Side-chain swaps in a minibinder against a lipocalin family protein

The target was a lipocalin family protein from Bacteroidota.

Target sequence: MKNLLLIAAFFTLVLSSCRQQNALNISDYVDHWEISTTFKTYNNSTIKIDSIENEYKITDGYNQVLIVTTEKNPVFKQGKELTDLYSTKSLLIELDTLDNSITAETPSHSRLFRQLIAFSPDYGITPLDKGEKITFIRKDKNIWIVESDIYDFTFNGQLDFSTDQSWTNTINNY

Starting binder sequence: SELYKKLRRALSAWFRENGVDKSIFPFIYPEDGKKRVAIAFEDGFTDEQKQALIDIAEEIVDND

Predicted structure:
Amino acid sequence: MKNLLLIAAFFTLVLSSCRQQNALNISDYVDHWEISTTFKTYNNSTIKIDSIENEYKITDGYNQVLIVTTEKNPVFKQGKELTDLYSTKSLLIELDTLDNSITAETPSHSRLFRQLIAFSPDYGITPLDKGEKITFIRKDKNIWIVESDIYDFTFNGQLDFSTDQSWTNTINNY
Amino acid sequence: SELYKKLRRALSAWFRENGVDKSIFPFIYPEDGKKRVAIAFEDGFTDEQKQALIDIAEEIVDND
């Protein structure tokens, strides 16, 4: 339903042009970007990855899972609305309950991936690059201290996996 | 949708082959009982690159 409304607005713009032009510049439509980063924690879980379909799901398991997702959502100029023009980047992190610390360079049983959903060269799910650094140090059974300096995912702090949690930080990029 | 998946696969292949580190946003819309496609581009694509991507997308949509 949303796509039909946005397609109708786009269709109107194309018709008013009365041209063969089917190439649009995104900067003509977007006023600014709203960037939202969502952190989700799961206890007693595991990540199942389908690299071919670029999909994952969280299922019952024995580990602690952190999903960090950054969405870049357009705020359109008045009268310039297009459909769902956004990209999604995620870190998919499974912390093995047998580990007391990990780094991206020397994981033991812990698993660390990035996912990109966009029409771009980095589309897919791949393991973290050896040059990409994220460190987890276990403070308690369910508590990890994290430091990430991965591009687009710079954060540090304490993560509590005792309950499933979700929180979002949003900024506007003009 | 299966058509958007086909588009994503083909257009992503073009990006890998051509080394362009930018994003596009294809749109499928109805016109005169047929499906059409348009593409919104980030700044920095050349006219040749835009045309190549549009040609790929149009072929996929036309053959659906």

All structures and binding effects described here were inferred by computation, not observed in experiments.

The first step changed the binder's lysine 50 to alanine and left predicted binding essentially unchanged. Lys50, in the second helix, had hydrogen-bonded to the target's Asn25, whereas alanine made no lasting contact. That bond appeared dispensable, and the starting design remained the template, the best design so far.

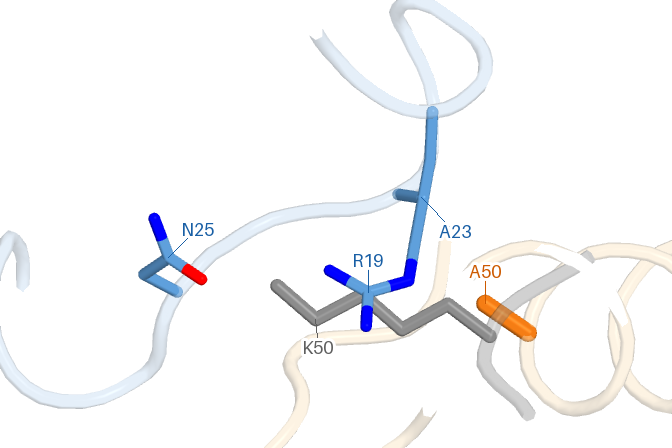
Lysine 50 to alanine near target Arg19, Ala23 and Asn25, with the old side chain gray, the new one orange and target residues blue. Each close-up shows one of several predicted models, with close polar atoms joined by dashes; a bond that most other predictions lack is treated as absent in the text.

Swapping isoleucine 24 to glycine, in the first strand, brought a predicted gain. Isoleucine had packed against the target's Phe119 and bonded to its backbone; glycine only grazed it. However, the binder's Tyr4 and Ser12 gained hydrogen bonds to the target backbone at Asp84 and Ala118, and its Arg8 met target Ile117. Removing bulk may have let the first helix settle closer. This design became the template.

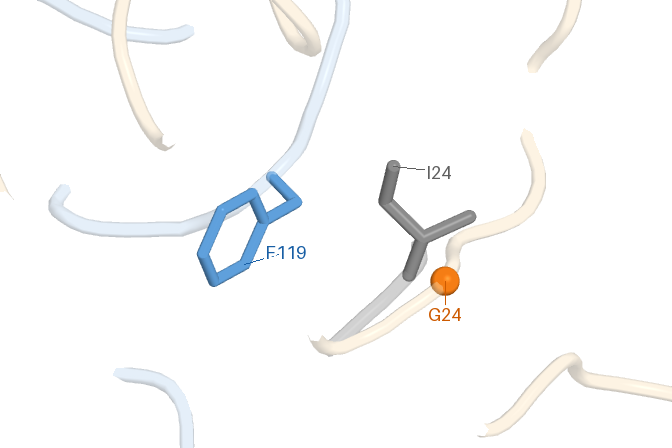
Isoleucine 24 to glycine beside target Phe119.

The next swap, serine 23 to asparagine, produced a predicted loss. This loop serine had hydrogen-bonded to the backbone of target Phe119, while asparagine merely brushed Phe119 and Ser120. Its longer amide probably fitted poorly where a short hydroxyl had served.

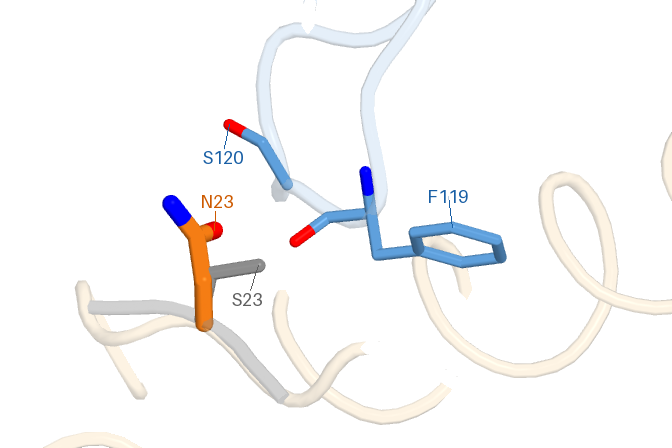
Serine 23 to asparagine beside target Phe119 and Ser120.

Tyrosine 4 to methionine, serine 23 to asparagine and phenylalanine 25 to tyrosine together also gave a predicted loss. Met4 still touched target Asp84 but lacked tyrosine's hydrogen bond and its contact with target Phe119. Tyr25 kept the same partners as phenylalanine. Asn23 again missed the backbone bond and, given the previous step, may have been enough to explain the result.

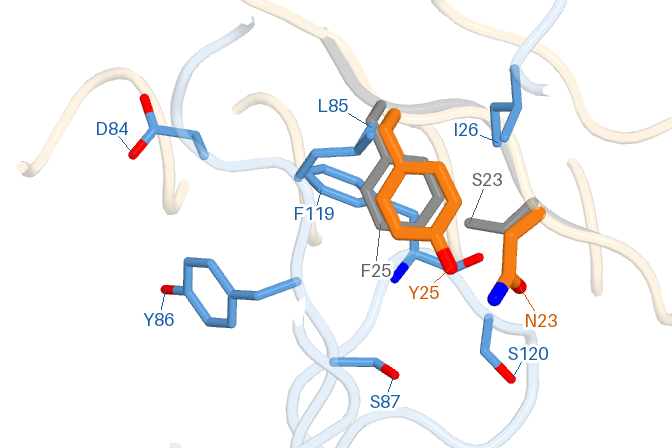
Phenylalanine 25 to tyrosine and serine 23 to asparagine, with target Ile26, Leu85, Phe119 and Ser120.

Another step combined serine 23 to asparagine, glycine 24 to isoleucine and phenylalanine 25 to tyrosine, for a predicted loss. Ile24 regained its packing on target Phe119, and Tyr25 traded that residue for target Trp33. The binder's Asn23 and Arg16 lacked the template's bonds to the target backbone. With two unfavorable choices at 23 and 24 present, tyrosine's own effect stayed unknown.

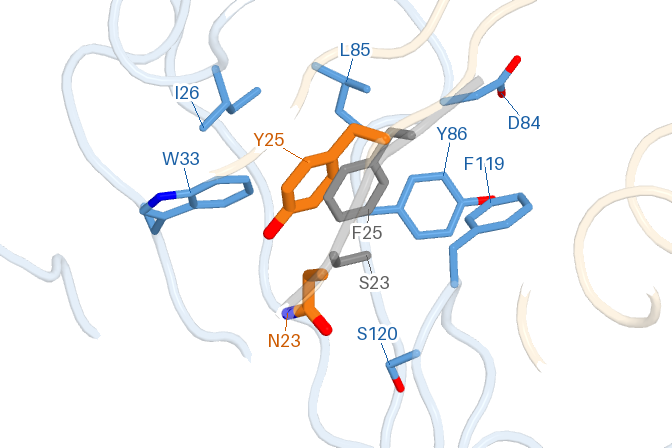
Phenylalanine 25 to tyrosine and serine 23 to asparagine, with target Ile26, Trp33, Leu85 and Phe119.

Pairing arginine 9 to proline with glycine 24 to alanine made no clear difference to predicted binding, so the template stood. Arg9, in the first helix, had formed a salt bridge with target Glu53 and a hydrogen bond to the Ile52 backbone; proline rested on target Tyr123 instead. Ala24, like glycine, scarcely reached target Phe119. The salt bridge seemed unnecessary, although opposing effects could have cancelled.

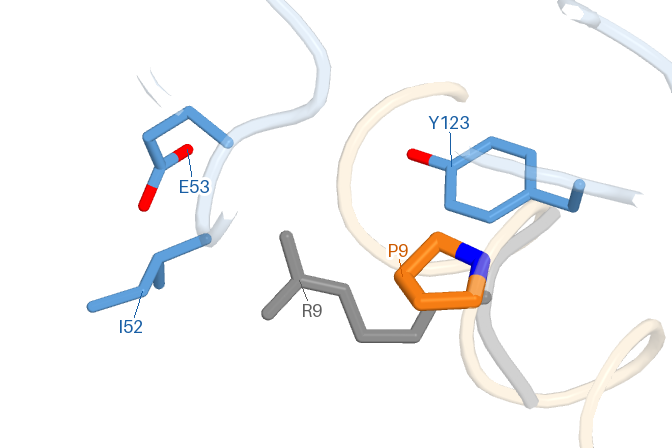
Arginine 9 to proline, with target Ile52, Glu53 and Tyr123.

A swap of arginine 8 to leucine led to a predicted loss. Arginine had lain along the target's Ile117, Ala118, Phe119 and Tyr123, and leucine no longer reached Ile117. Length apparently mattered more than added hydrophobicity, since arginine's extended chain can itself pack against nonpolar groups.

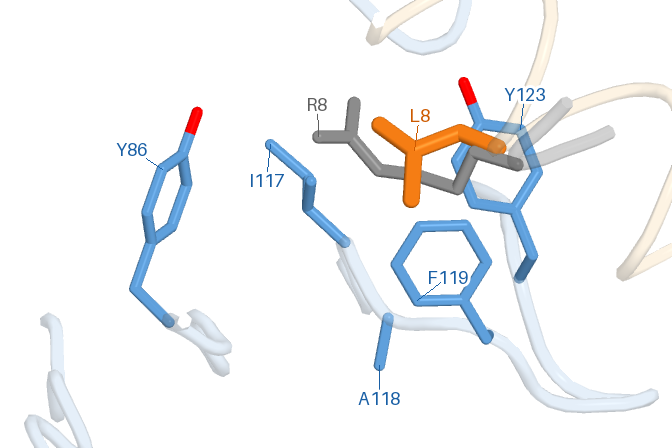
Arginine 8 to leucine, with target Ile117, Ala118, Phe119 and Tyr123.

When aspartate 21 to asparagine was joined with serine 23 to asparagine and glycine 24 to isoleucine, the result was a predicted loss. Asn21 removed a negative charge near target Asp122 and packed more closely on Pro121. Yet Ile24 crowded back against target Phe119, and the binder's Ser12 and position 23 lost bonds to the target backbone. Any benefit from Asn21 was hidden.

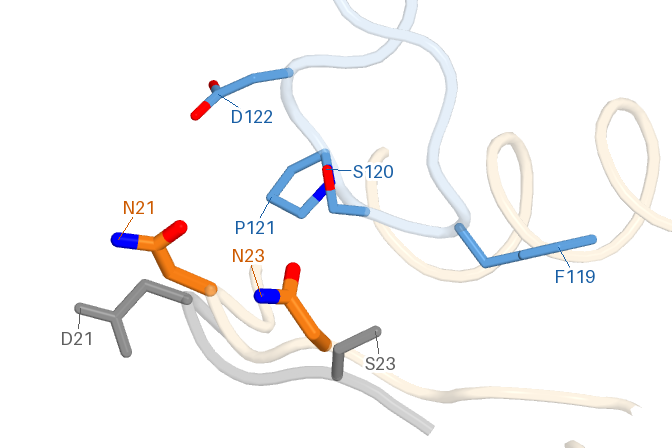
Serine 23 to asparagine and aspartate 21 to asparagine beside target Phe119, Ser120, Pro121 and Asp122.

Changing serine 12 to aspartate and phenylalanine 27 to serine caused a large predicted loss, and the complex could not be modelled reliably. Ser12 had hydrogen-bonded to the target backbone at Ala118 and Ser120, while Phe27 had covered target Leu82, Thr83 and Leu85. Aspartate cannot ordinarily donate hydrogen bonds and would bring a charge near target Asp122, a plausible problem, though this step did not separate the swaps.

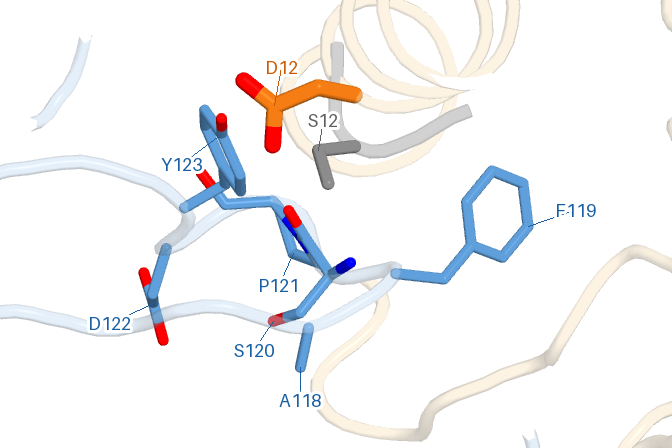
Serine 12 to aspartate by the target loop from Ala118 to Tyr123.

Phenylalanine 25 to serine, made alone, was a predicted loss. The ring had reached from the first strand to the target's Ile26, Leu85 and Phe119, and serine retained only Phe119. A small polar group presumably left this hydrophobic patch poorly covered.

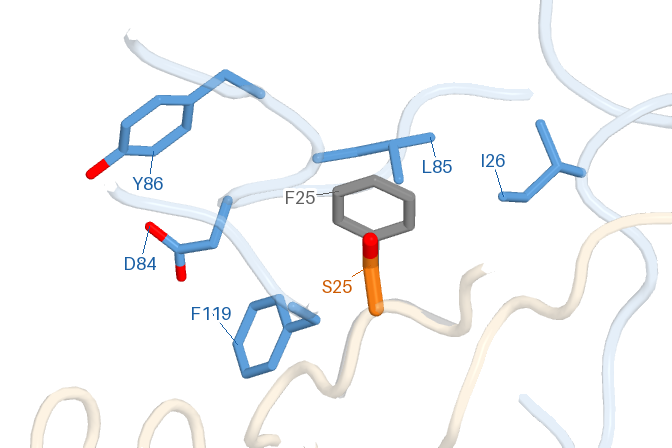
Phenylalanine 25 to serine, with target Ile26, Leu85 and Phe119.

A predicted loss also followed the combination of lysine 5 to glycine, phenylalanine 27 to serine and tyrosine 29 to glutamate. Gly5 gave up a salt bridge to target Glu55, and glycine tends to destabilize helices. Ser27 exchanged the ring's packing for a hydrogen bond to target Thr83, while position 29 stayed peripheral. No single swap could be blamed.

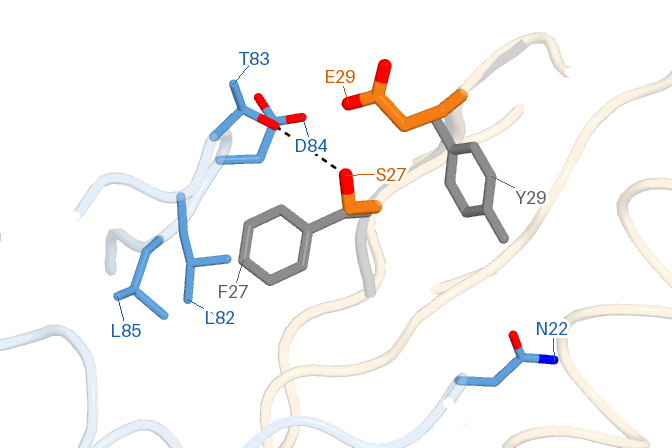
Phenylalanine 27 to serine and tyrosine 29 to glutamate, with target Asn22, Leu82, Thr83 and Leu85.

In the second strand, alanine 40 to serine resulted in a predicted loss. Alanine had made little contact, and serine added hydrogen bonds to the target backbone at Leu24 and Ile26. The binder's neighboring Phe41, however, lost its backbone bonds to those same residues. The hydroxyl seems to have competed with the pairing of the two backbones.

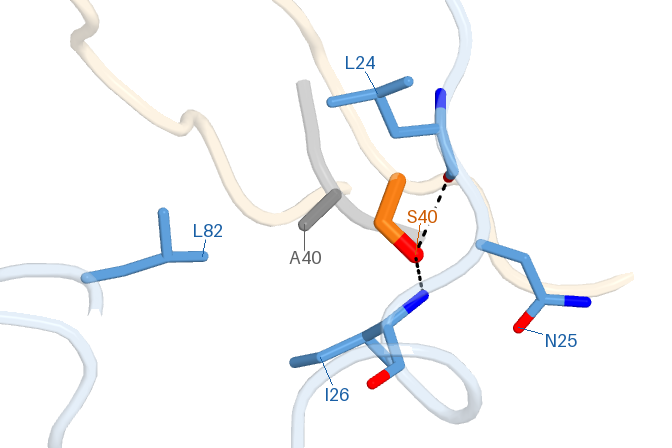
Alanine 40 to serine beside target Leu24, Asn25 and Ile26.

Next door, phenylalanine 41 to leucine incurred a large predicted loss. Leucine preserved the backbone pairing with target Leu24 and Ile26 but lost the packing on Ala23. Farther away, the binder's Tyr4 and Ser23 lost hydrogen bonds. The ring may have helped position the binder as a whole, but the contacts did not fully explain so large an effect.

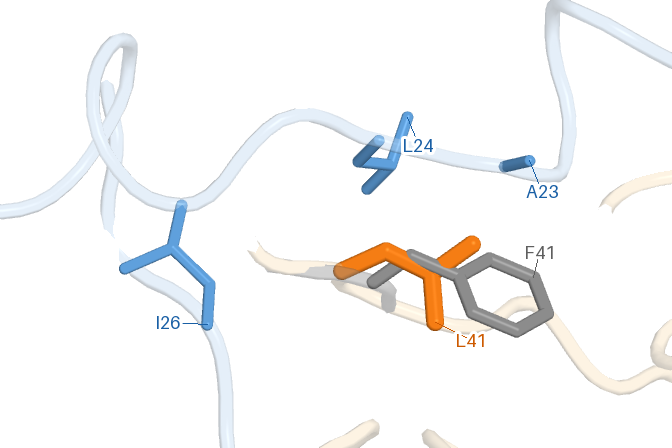
Phenylalanine 41 to leucine beside target Ala23, Leu24 and Ile26.

Tyrosine 4 to methionine, arginine 9 to proline and phenylalanine 27 to serine together yielded a predicted gain. Met4 lay against target Asp84 and Pro9 against target Tyr123. Ser27 hydrogen-bonded to the side chain and backbone of target Thr83, and the binder's Ala38 and Ala40 gained packing on target Leu24 and Ile26. Each swap had appeared earlier in an unsuccessful combination, so context evidently mattered and none earned sole credit. All three entered the template.

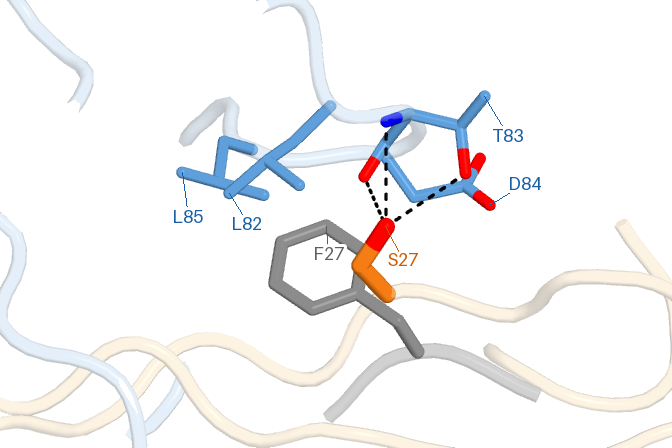
Phenylalanine 27 to serine, with target Leu82, Thr83, Asp84 and Leu85.

Swapping phenylalanine 15 to leucine along with alanine 38 to lysine delivered a large predicted gain. Leu15, in the first helix, kept the contacts with target Phe119 and Ser120 and added Pro121. Lys38, in the second strand, touched target Asn22 and Leu24 as alanine had. The binder's Gly24 now bonded to the backbone of target Phe119 in place of Ser23, and its Phe25 reached target Trp33. The smaller leucine may have allowed a closer fit, but the swaps were not tested apart. Both were carried forward.

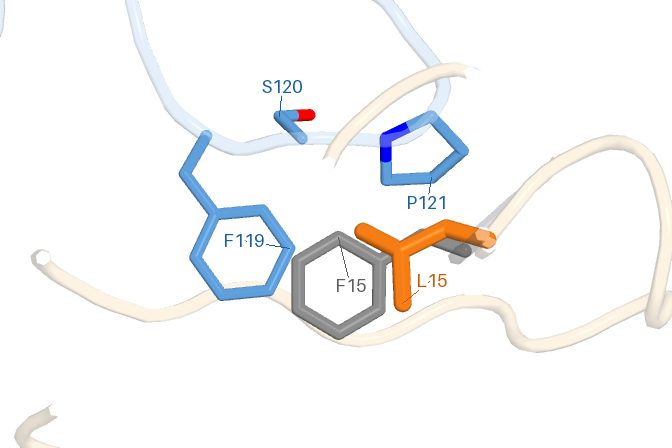
Phenylalanine 15 to leucine beside target Phe119, Ser120 and Pro121.

With lysine 22 to arginine, predicted binding stayed about level. Both loop side chains were positively charged and only skimmed target Pro121, so little changed and the template kept its lysine.

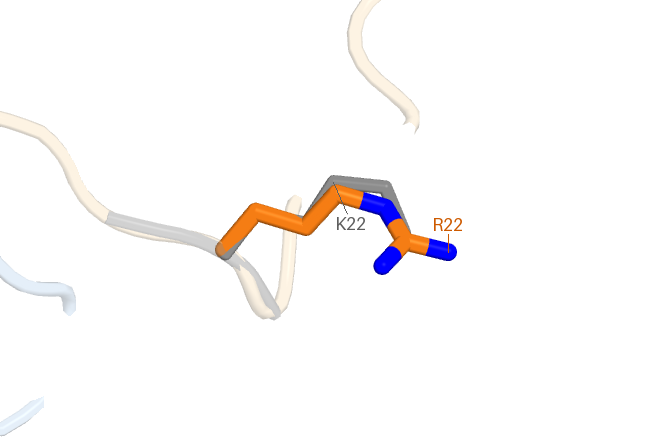
Lysine 22 to arginine, with no target residue close enough to be drawn.

The best design therefore carried Met4, Pro9, Leu15, Gly24, Ser27 and Lys38, and showed a large predicted gain over the start.

Final binder sequence: SELMKKLRPALSAWLRENGVDKSGFPSIYPEDGKKRVKIAFEDGFTDEQKQALIDIAEEIVDND

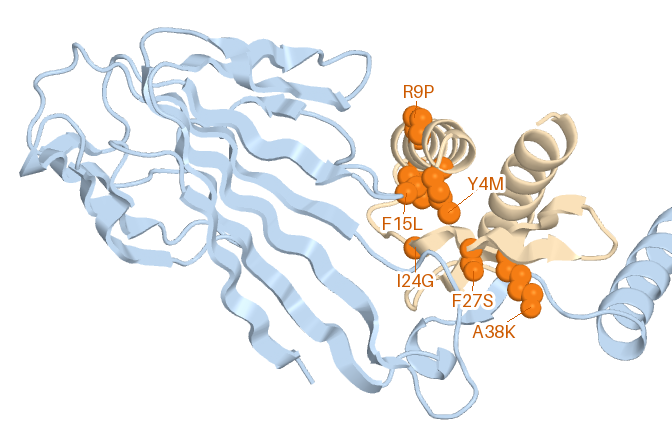
The final complex, with the target pale blue, the binder pale orange and side chains that differ from the start as orange spheres.

Against this target, the predictions favor a close fit around its loop from Ala118 to Tyr123. On the binder, that means a long arginine at 8, a small hydrogen-bond donor at 12, serine at 23 and minimal bulk at 24, ideally glycine. Leucine at 15 was favored in company with lysine at 38. Binder Phe25 should cover the hydrophobic patch at target Ile26 and Leu85, while serine at 27 can, in a suitable context, bond to target Thr83. Binder positions 39 and 41 should pair with the target backbone from Asn22 to Ile26, with alanine at 40 and phenylalanine at 41.

The predictions argue against leucine at binder positions 8 or 41, asparagine at 23, isoleucine at 24, serine at 25 or 40 and, less certainly, aspartate at 12. An added side-chain hydrogen bond is not expected to help if it displaces backbone pairing.